Student: The target is a putative pterin-4-alpha-carbinolamine dehydratase from Bacillales: MERLSDEQVQQELDKLPNWKLVDEKWIRRRYKFKDYLDGVEFVRKVAEYAESKNHHPNIAIDYKVVTLKISSWEMRGLTDLDFEMVHHFDELYEG

The starting antibody Fv, numbered sequentially along each chain, is: VH: QITLKESGPTLVKPTQTLTLTCTVSGFSLTSYSVHWIRQPPGKALEWLGVIYGGGATQYNAAFMSRLTITKDNSKNQVVLTMNNMDPVDTATYYCARSDDSIDAFDYWGQGTLVTVSS VL: DIQMTQSPSSLSASVGDRVTITCKASQDVGKYLAWYQQKPGKAPKLLIYDGSNRYTGVPDRFSGSGYGTDFTFTISSLQPEDIATYFCQQYWEVLYTFGQGTKLEIK

Tutor: All structures and binding outcomes here are computed, not measured.

Student: Does a mutant with heavy-chain T57Y and D103W and light-chain K31N retain less affinity than the start?

Tutor: Yes, it is predicted to retain less, so the start remains the running best. Two charges go and two aromatic side chains arrive, but neither antibody can be placed reliably on the target, so contacts cannot explain the result.

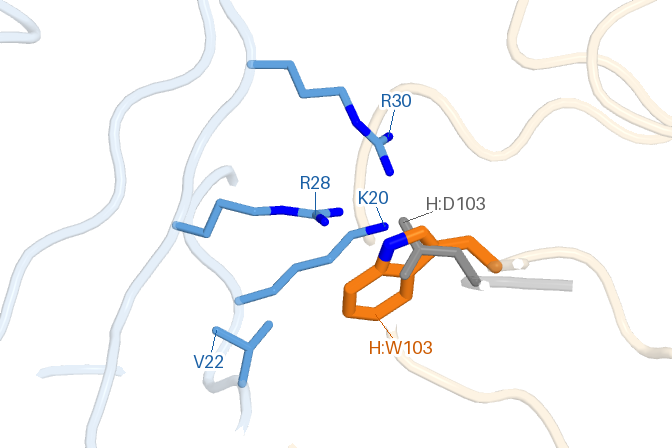
Heavy-chain D103W, with the old side chain gray, the new one orange, and target Lys20, Val22, Arg28 and Arg30 blue. The close-ups each come from a single predicted structure, whose polar contacts are dashed; the description keeps to bonds found in a majority of the models.

Student: In which direction does light-chain W92L push binding?

Tutor: Sharply upward in the prediction, making this the running best. The antibody now has a well-defined placement, with Leu92 of CDR-L3 resting against target Arg30, Lys32 and Val65. Tryptophan may be too bulky there, though its own position is too uncertain to tell.

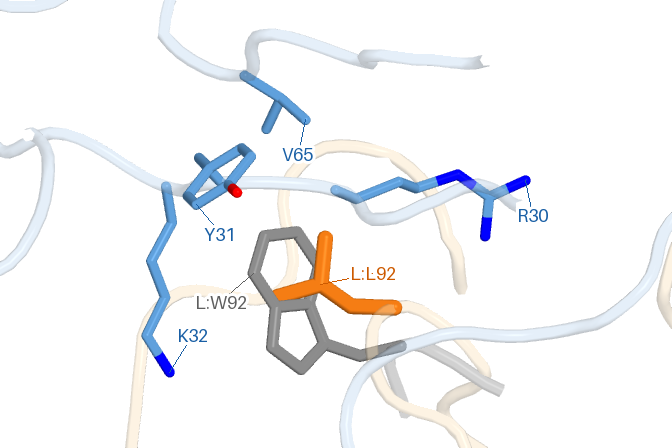
Light-chain W92L with target Arg30, Tyr31, Lys32 and Val65.

Student: Assume heavy-chain Y52K is introduced. Is binding predicted to drop?

Tutor: Yes, steeply. Tyr52 in CDR-H2 lies against target Lys20 and Leu21, whereas lysine finds no lasting contact and the antibody sits differently. Replacing a broad ring with a positive charge beside target Lys20 probably costs packing and adds repulsion.

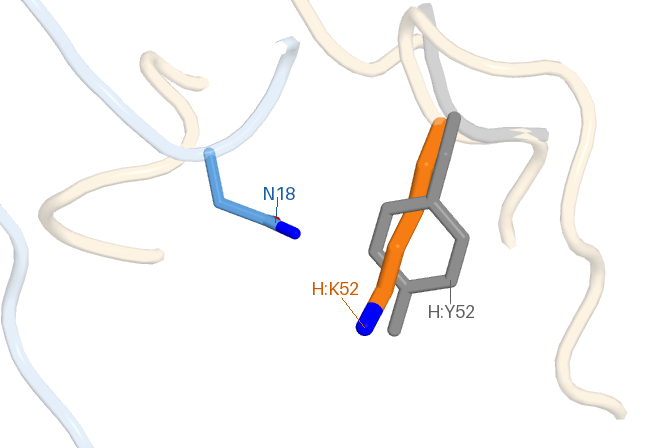
Heavy-chain Y52K with target Asn18, the old binder laid onto the new pose.

Student: Does binding survive heavy-chain G55V with light-chain Y32G and E93I intact?

Tutor: No, it is predicted to weaken greatly. The valine gains contact with target Asp6, but light-chain position 32 loses its packing against target Arg30 and Val65, and position 93 loses its salt bridge to target Lys32. Those losses plausibly outweigh the gain, though their effects cannot be separated.

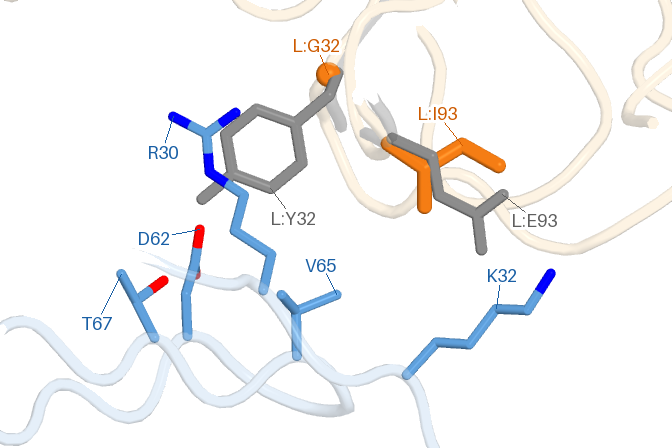
Light-chain Y32G and E93I with target Arg30, Lys32, Asp62, Val65 and Thr67.

Student: Will heavy-chain G55L with light-chain Y32T let the antibody engage more strongly?

Tutor: No, the modelled strength is about the same, and neither mutation is kept. Leucine grazes target Gln10, where glycine had no stable contact. Threonine keeps target Arg30 but not Val65, and heavy-chain Gln58 leaves target Leu13. A smaller residue at light-chain 32 thus seems tolerable, at least in this pairing.

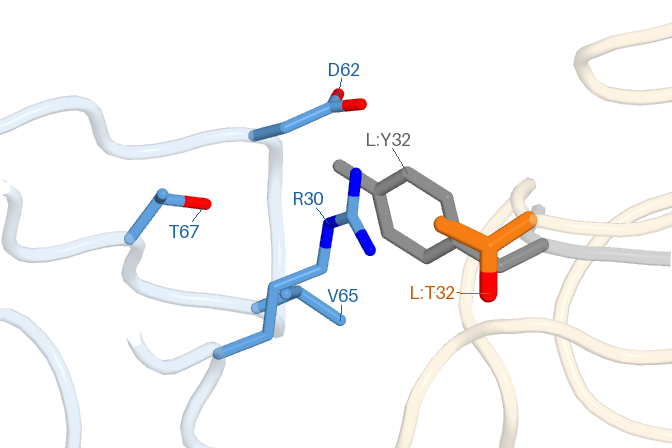
Light-chain Y32T with target Arg30, Asp62, Val65 and Thr67.

Student: Do heavy-chain Y52M and D100I reduce the antibody's hold on the target?

Tutor: Yes, the predicted hold is much reduced, and no reliable placement remains. The mutant gives up both the ring against target Lys20 and Leu21 and an aspartate that contacts target Val22 and hydrogen-bonds to the backbone of Asp23. Either loss could be responsible.

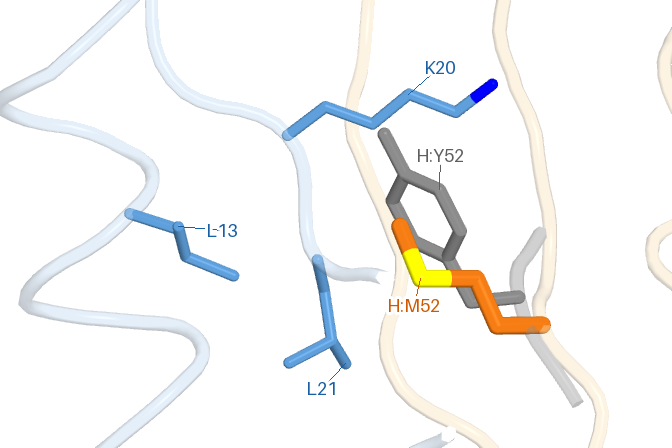
Heavy-chain Y52M with target Leu13, Lys20 and Leu21.

Student: Does the mutant with heavy-chain G54I and light-chain Y91W and L92E retain less affinity than the running best?

Tutor: No, it is predicted to hold more, and all three mutations carry forward. Glycine only brushed target Glu24, while isoleucine nestles against the hydrophobic Val9 and Leu21. Light-chain Trp91 packs against target Arg30 in place of a backbone hydrogen bond, and Glu92 trades leucine's packing for a faint touch on target Lys32. Neighbouring contacts shift too: light-chain Glu93 gains target Arg29 and Arg30, while heavy-chain Tyr52 loses target Lys20. The new hydrophobic packing is a plausible cause, but this mutant does not isolate it.

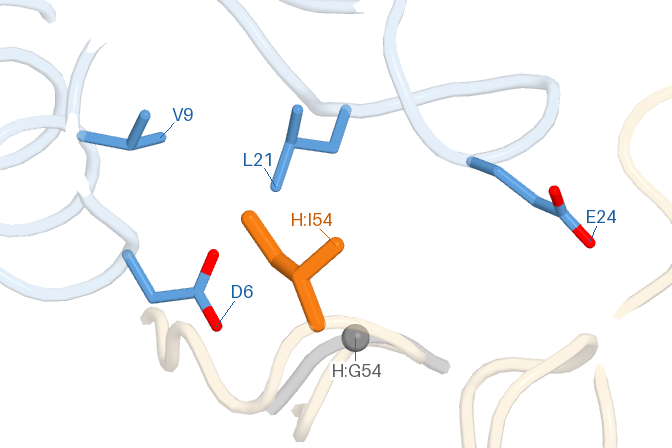
Heavy-chain G54I with target Asp6, Val9, Leu21 and Glu24.

Student: Which way do heavy-chain S98L and light-chain W91Y push binding?

Tutor: Upward, by prediction, so this becomes the running best. Leucine just reaches target Lys20, where serine made no lasting contact, and the restored tyrosine regains its backbone hydrogen bond to target Arg30. Light-chain Glu93 loses its recent contacts, but heavy-chain Tyr52 returns to target Lys20, and heavy-chain Gly53 and Ile54 form backbone hydrogen bonds to target Glu24. The benefit may therefore come indirectly, from better seating of CDR-H2.

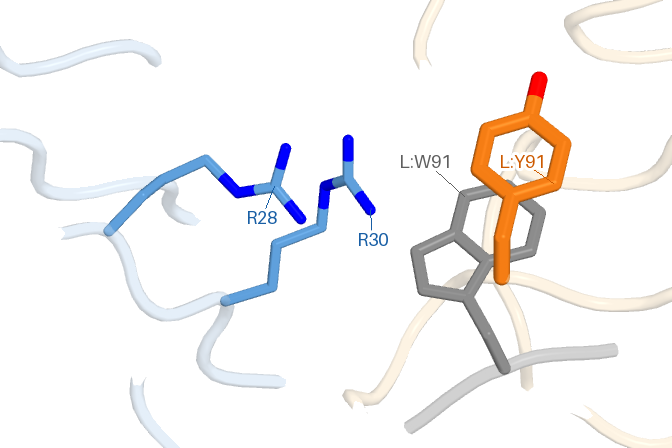
Light-chain W91Y with target Arg28 and Arg30.

Student: Suppose heavy-chain D100G is introduced. Is binding predicted to drop?

Tutor: Yes, it is. Asp100 in CDR-H3 sits near the like charges of target Asp23 and Glu24, yet it packs against Val22 and Asp23 and hydrogen-bonds to the latter's backbone. Glycine keeps only a trace of contact, and heavy-chain Tyr52 slips off target Lys20. The aspartate's interactions apparently outweigh any repulsion.

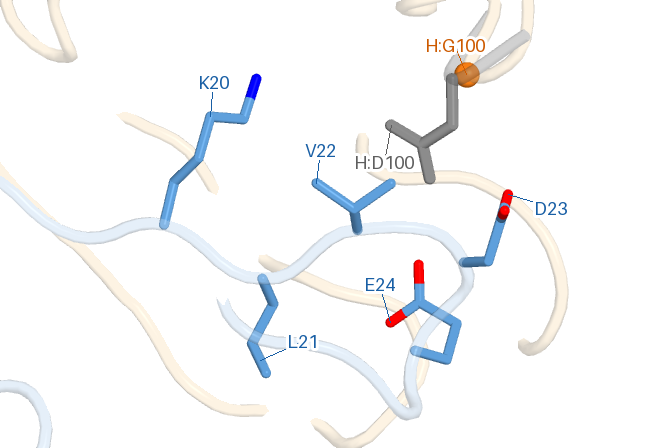
Heavy-chain D100G with target Lys20, Leu21, Val22, Asp23 and Glu24.

Student: Does binding come through heavy-chain G53A with light-chain Y32V and E92T intact?

Tutor: No, it weakens in the model. Heavy-chain positions 53 and 54 both lose their backbone hydrogen bonds to target Glu24. Valine keeps target Arg30 but lacks tyrosine's contacts with Val65 and Asp62. Threonine removes the salt bridge that light-chain Glu92 makes to target Lys32 in the running best, although light-chain Glu93 takes it over. Any of these changes could contribute.

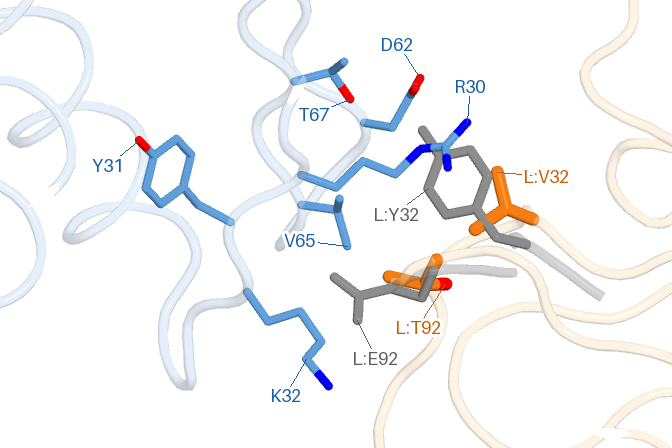
Light-chain Y32V and E92T with target Arg30, Lys32, Asp62 and Val65.

Student: Will heavy-chain D100A let the antibody engage more strongly?

Tutor: No, less strongly, according to the prediction. Alanine only skims target Val22 and Asp23, the hydrogen bond disappears, and heavy-chain Tyr52 again loses target Lys20. As with glycine, removing the charge does not seem to repay the lost reach and hydrogen bonding.

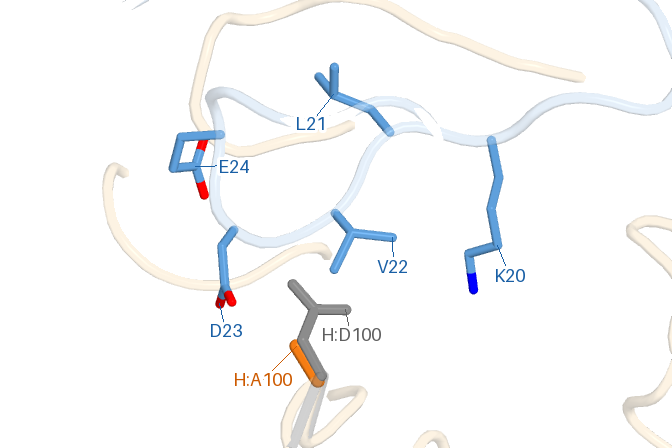
Heavy-chain D100A with target Lys20, Leu21, Val22, Asp23 and Glu24.

Student: Do heavy-chain T30K and I54Y with light-chain Y91A loosen the hold?

Tutor: Yes, the computed hold is far weaker. Lysine grazes target Glu24 as threonine did, and alanine preserves the backbone hydrogen bond to target Arg30. Heavy-chain Tyr54 keeps target Val9 and Leu21 and also reaches Arg3, Lys25, Gly77 and Leu78, but both CDR-H2 backbone bonds to target Glu24 vanish. The larger ring may unseat that loop, or the light-chain ring may be missed as structural support. A wider footprint need not be a better one.

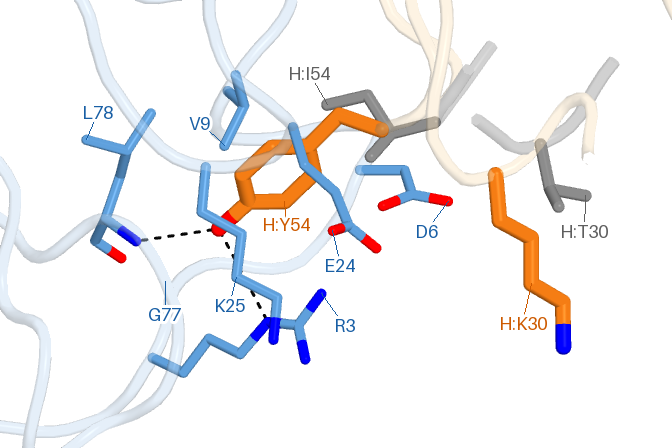
Heavy-chain I54Y and T30K with target Arg3, Val9, Glu24, Lys25, Gly77 and Leu78.

Student: Does the mutant with heavy-chain T57S and light-chain Y32N retain less affinity?

Tutor: Yes, its expected affinity is lower. Serine keeps the backbone hydrogen bond to target Gln10 but loses threonine's side-chain bond. Asparagine still meets target Arg30 but misses Val65 and Asp62, and the salt bridge to target Lys32 passes from light-chain Glu92 to Glu93. Polarity alone evidently does not reproduce the original geometry.

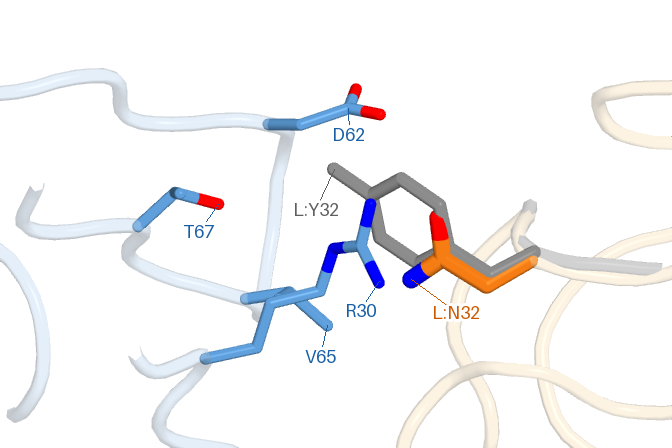
Light-chain Y32N with target Arg30, Asp62, Val65 and Thr67.

Student: Assume heavy-chain Y52F and light-chain E92R are introduced. Should binding drop?

Tutor: Yes, it is predicted to drop. Phenylalanine preserves the packing against target Lys20 and Leu21. Arginine lies along target Arg30 and Lys32, replacing the salt bridge with neighbouring positive charges, and light-chain Val94 loses target Asn18 and Trp19. The charge reversal looks the likelier cause, though the missing hydroxyl could matter too.

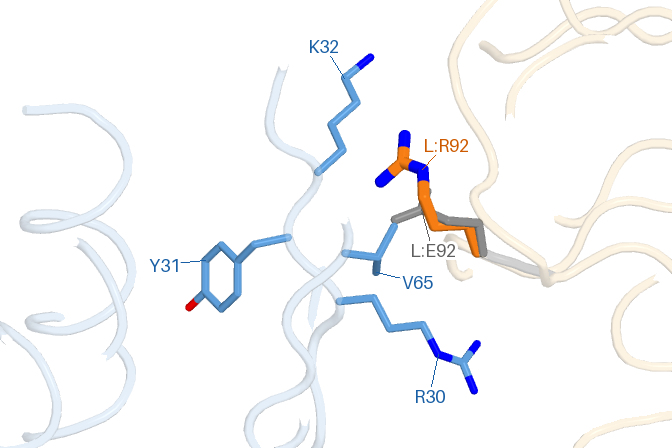
Light-chain E92R with target Arg30, Tyr31, Lys32 and Val65.

Student: Does binding survive heavy-chain D103Y with light-chain K31Y?

Tutor: No, predicted binding weakens severely, and the antibody's placement becomes uncertain. In the running best, heavy-chain Asp103 forms salt bridges with target Lys20, Arg28 and Arg30, while light-chain Lys31 pairs with target Asp62. Neutral tyrosines cannot supply either charge, which probably explains the decline.

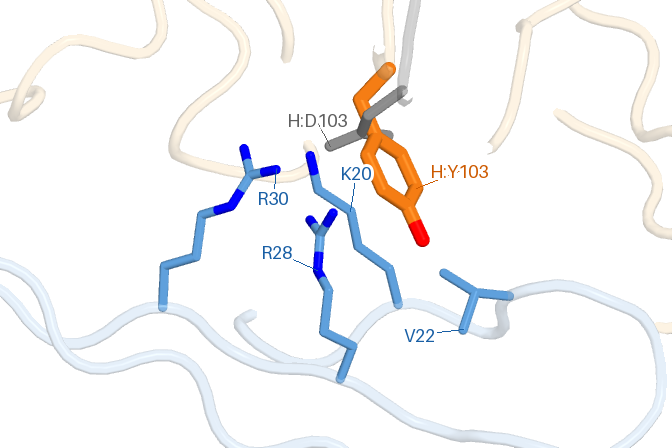
Heavy-chain D103Y with target Lys20, Val22, Arg28 and Arg30.

Student: Will heavy-chain Y32H and G53N with light-chain Y32E strengthen engagement?

Tutor: No, it is modelled as far weaker. Histidine loses a marginal contact with target Glu24, and although asparagine rests against that residue, both CDR-H2 backbone bonds to it disappear. Light-chain Glu32 gains a salt bridge to target Arg30 but gives up Val65 and Asp62. Glycine may permit a loop shape that those backbone bonds need, since the alanine mutant loses them too.

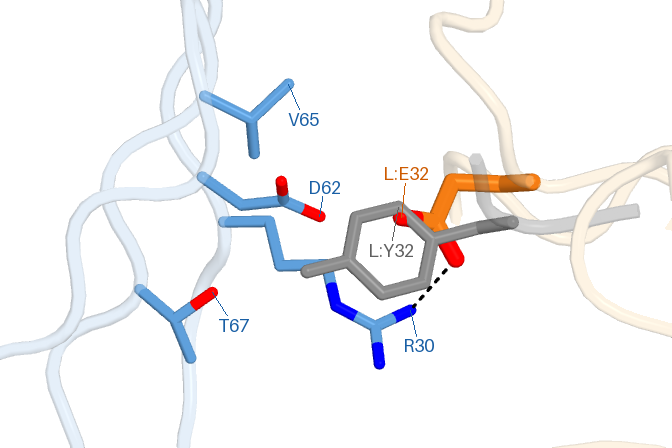
Light-chain Y32E with target Arg30, Asp62, Val65 and Thr67.

Student: Do heavy-chain I54D and light-chain Y32F reduce the hold?

Tutor: Yes, the predicted hold falls greatly, leaving no dependable placement. Aspartate puts a charge where isoleucine met target Val9 and Leu21, a poor match for a greasy patch. Phenylalanine lacks the hydroxyl that bonded to target Asp62. This mutant alone cannot say which matters more.

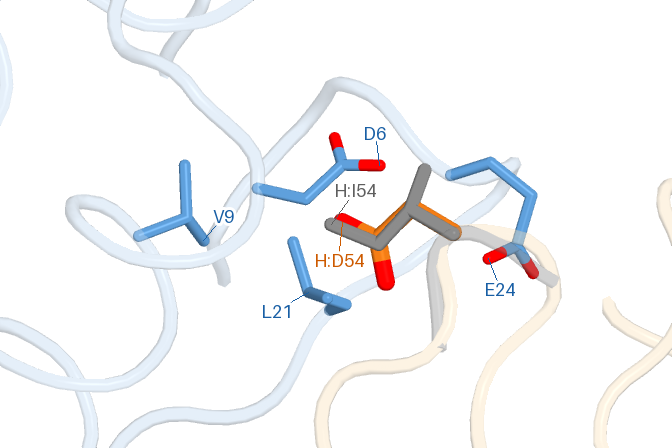
Heavy-chain I54D with target Asp6, Val9, Leu21 and Glu24, the mutant laid onto the earlier design's pose.

Student: Does the mutant with heavy-chain S101D and light-chain Y32F retain less affinity?

Tutor: No, it is predicted to retain about the same, and the running best stands. Serine had no lasting contact, and aspartate merely comes near the like charge of target Asp23. Phenylalanine loses the bond to target Asp62 but still covers Arg30 and Val65. The hydroxyl thus seems dispensable, which points to heavy-chain I54D as the main problem in the previous mutant.

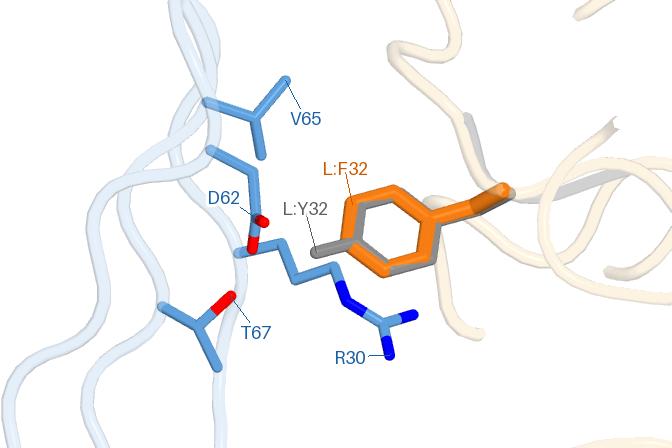
Light-chain Y32F with target Arg30, Asp62, Val65 and Thr67.

Student: Which design is best overall?

Tutor: The one that differs from the start by heavy-chain G54I and S98L and light-chain W92E. Its predicted binding is far better than the start's, and its interface is modelled with confidence.

Its sequence is: VH: QITLKESGPTLVKPTQTLTLTCTVSGFSLTSYSVHWIRQPPGKALEWLGVIYGIGATQYNAAFMSRLTITKDNSKNQVVLTMNNMDPVDTATYYCARLDDSIDAFDYWGQGTLVTVSS VL: DIQMTQSPSSLSASVGDRVTITCKASQDVGKYLAWYQQKPGKAPKLLIYDGSNRYTGVPDRFSGSGYGTDFTFTISSLQPEDIATYFCQQYEEVLYTFGQGTKLEIK

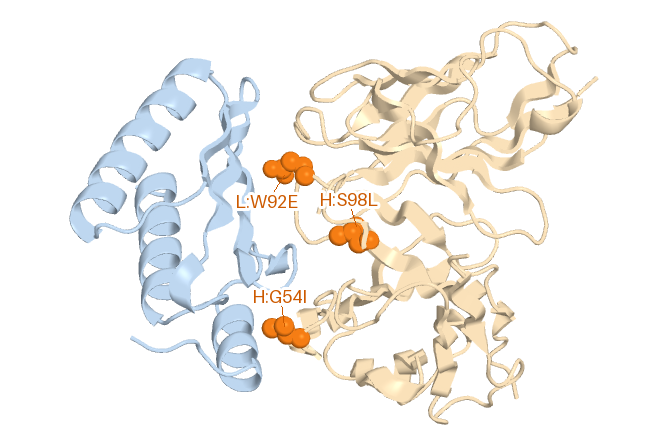
The whole final complex, with the target pale blue, the binder pale orange and side chains that differ from the start as orange spheres.

Student: What does this target want from a binder?

Tutor: The predictions favor matched charges: heavy-chain Asp103 facing target Lys20, Arg28 and Arg30, and light-chain Lys31 facing target Asp62, although those two are only ever changed together. At light-chain 92, beside target Lys32, they favor leucine or glutamate. Tryptophan does poorly there, and arginine probably does too.

For packing, they favor an aromatic ring at heavy-chain 52 against target Lys20 and Leu21, and a medium-sized hydrophobic side chain at heavy-chain 54 against target Val9 and Leu21. Tyrosine or phenylalanine at light-chain 32 covers target Arg30 and Val65, though threonine is tolerated in one pairing. For hydrogen bonding, they favor heavy-chain Asp100 by the backbone of target Asp23 and, less certainly, heavy-chain Gly53 and Thr57 by target Glu24 and Gln10.

They argue against lysine at heavy-chain 52, aspartate at heavy-chain 54, shrinking heavy-chain Asp100, and gaining new contacts at the expense of the CDR-H2 backbone bonds to target Glu24.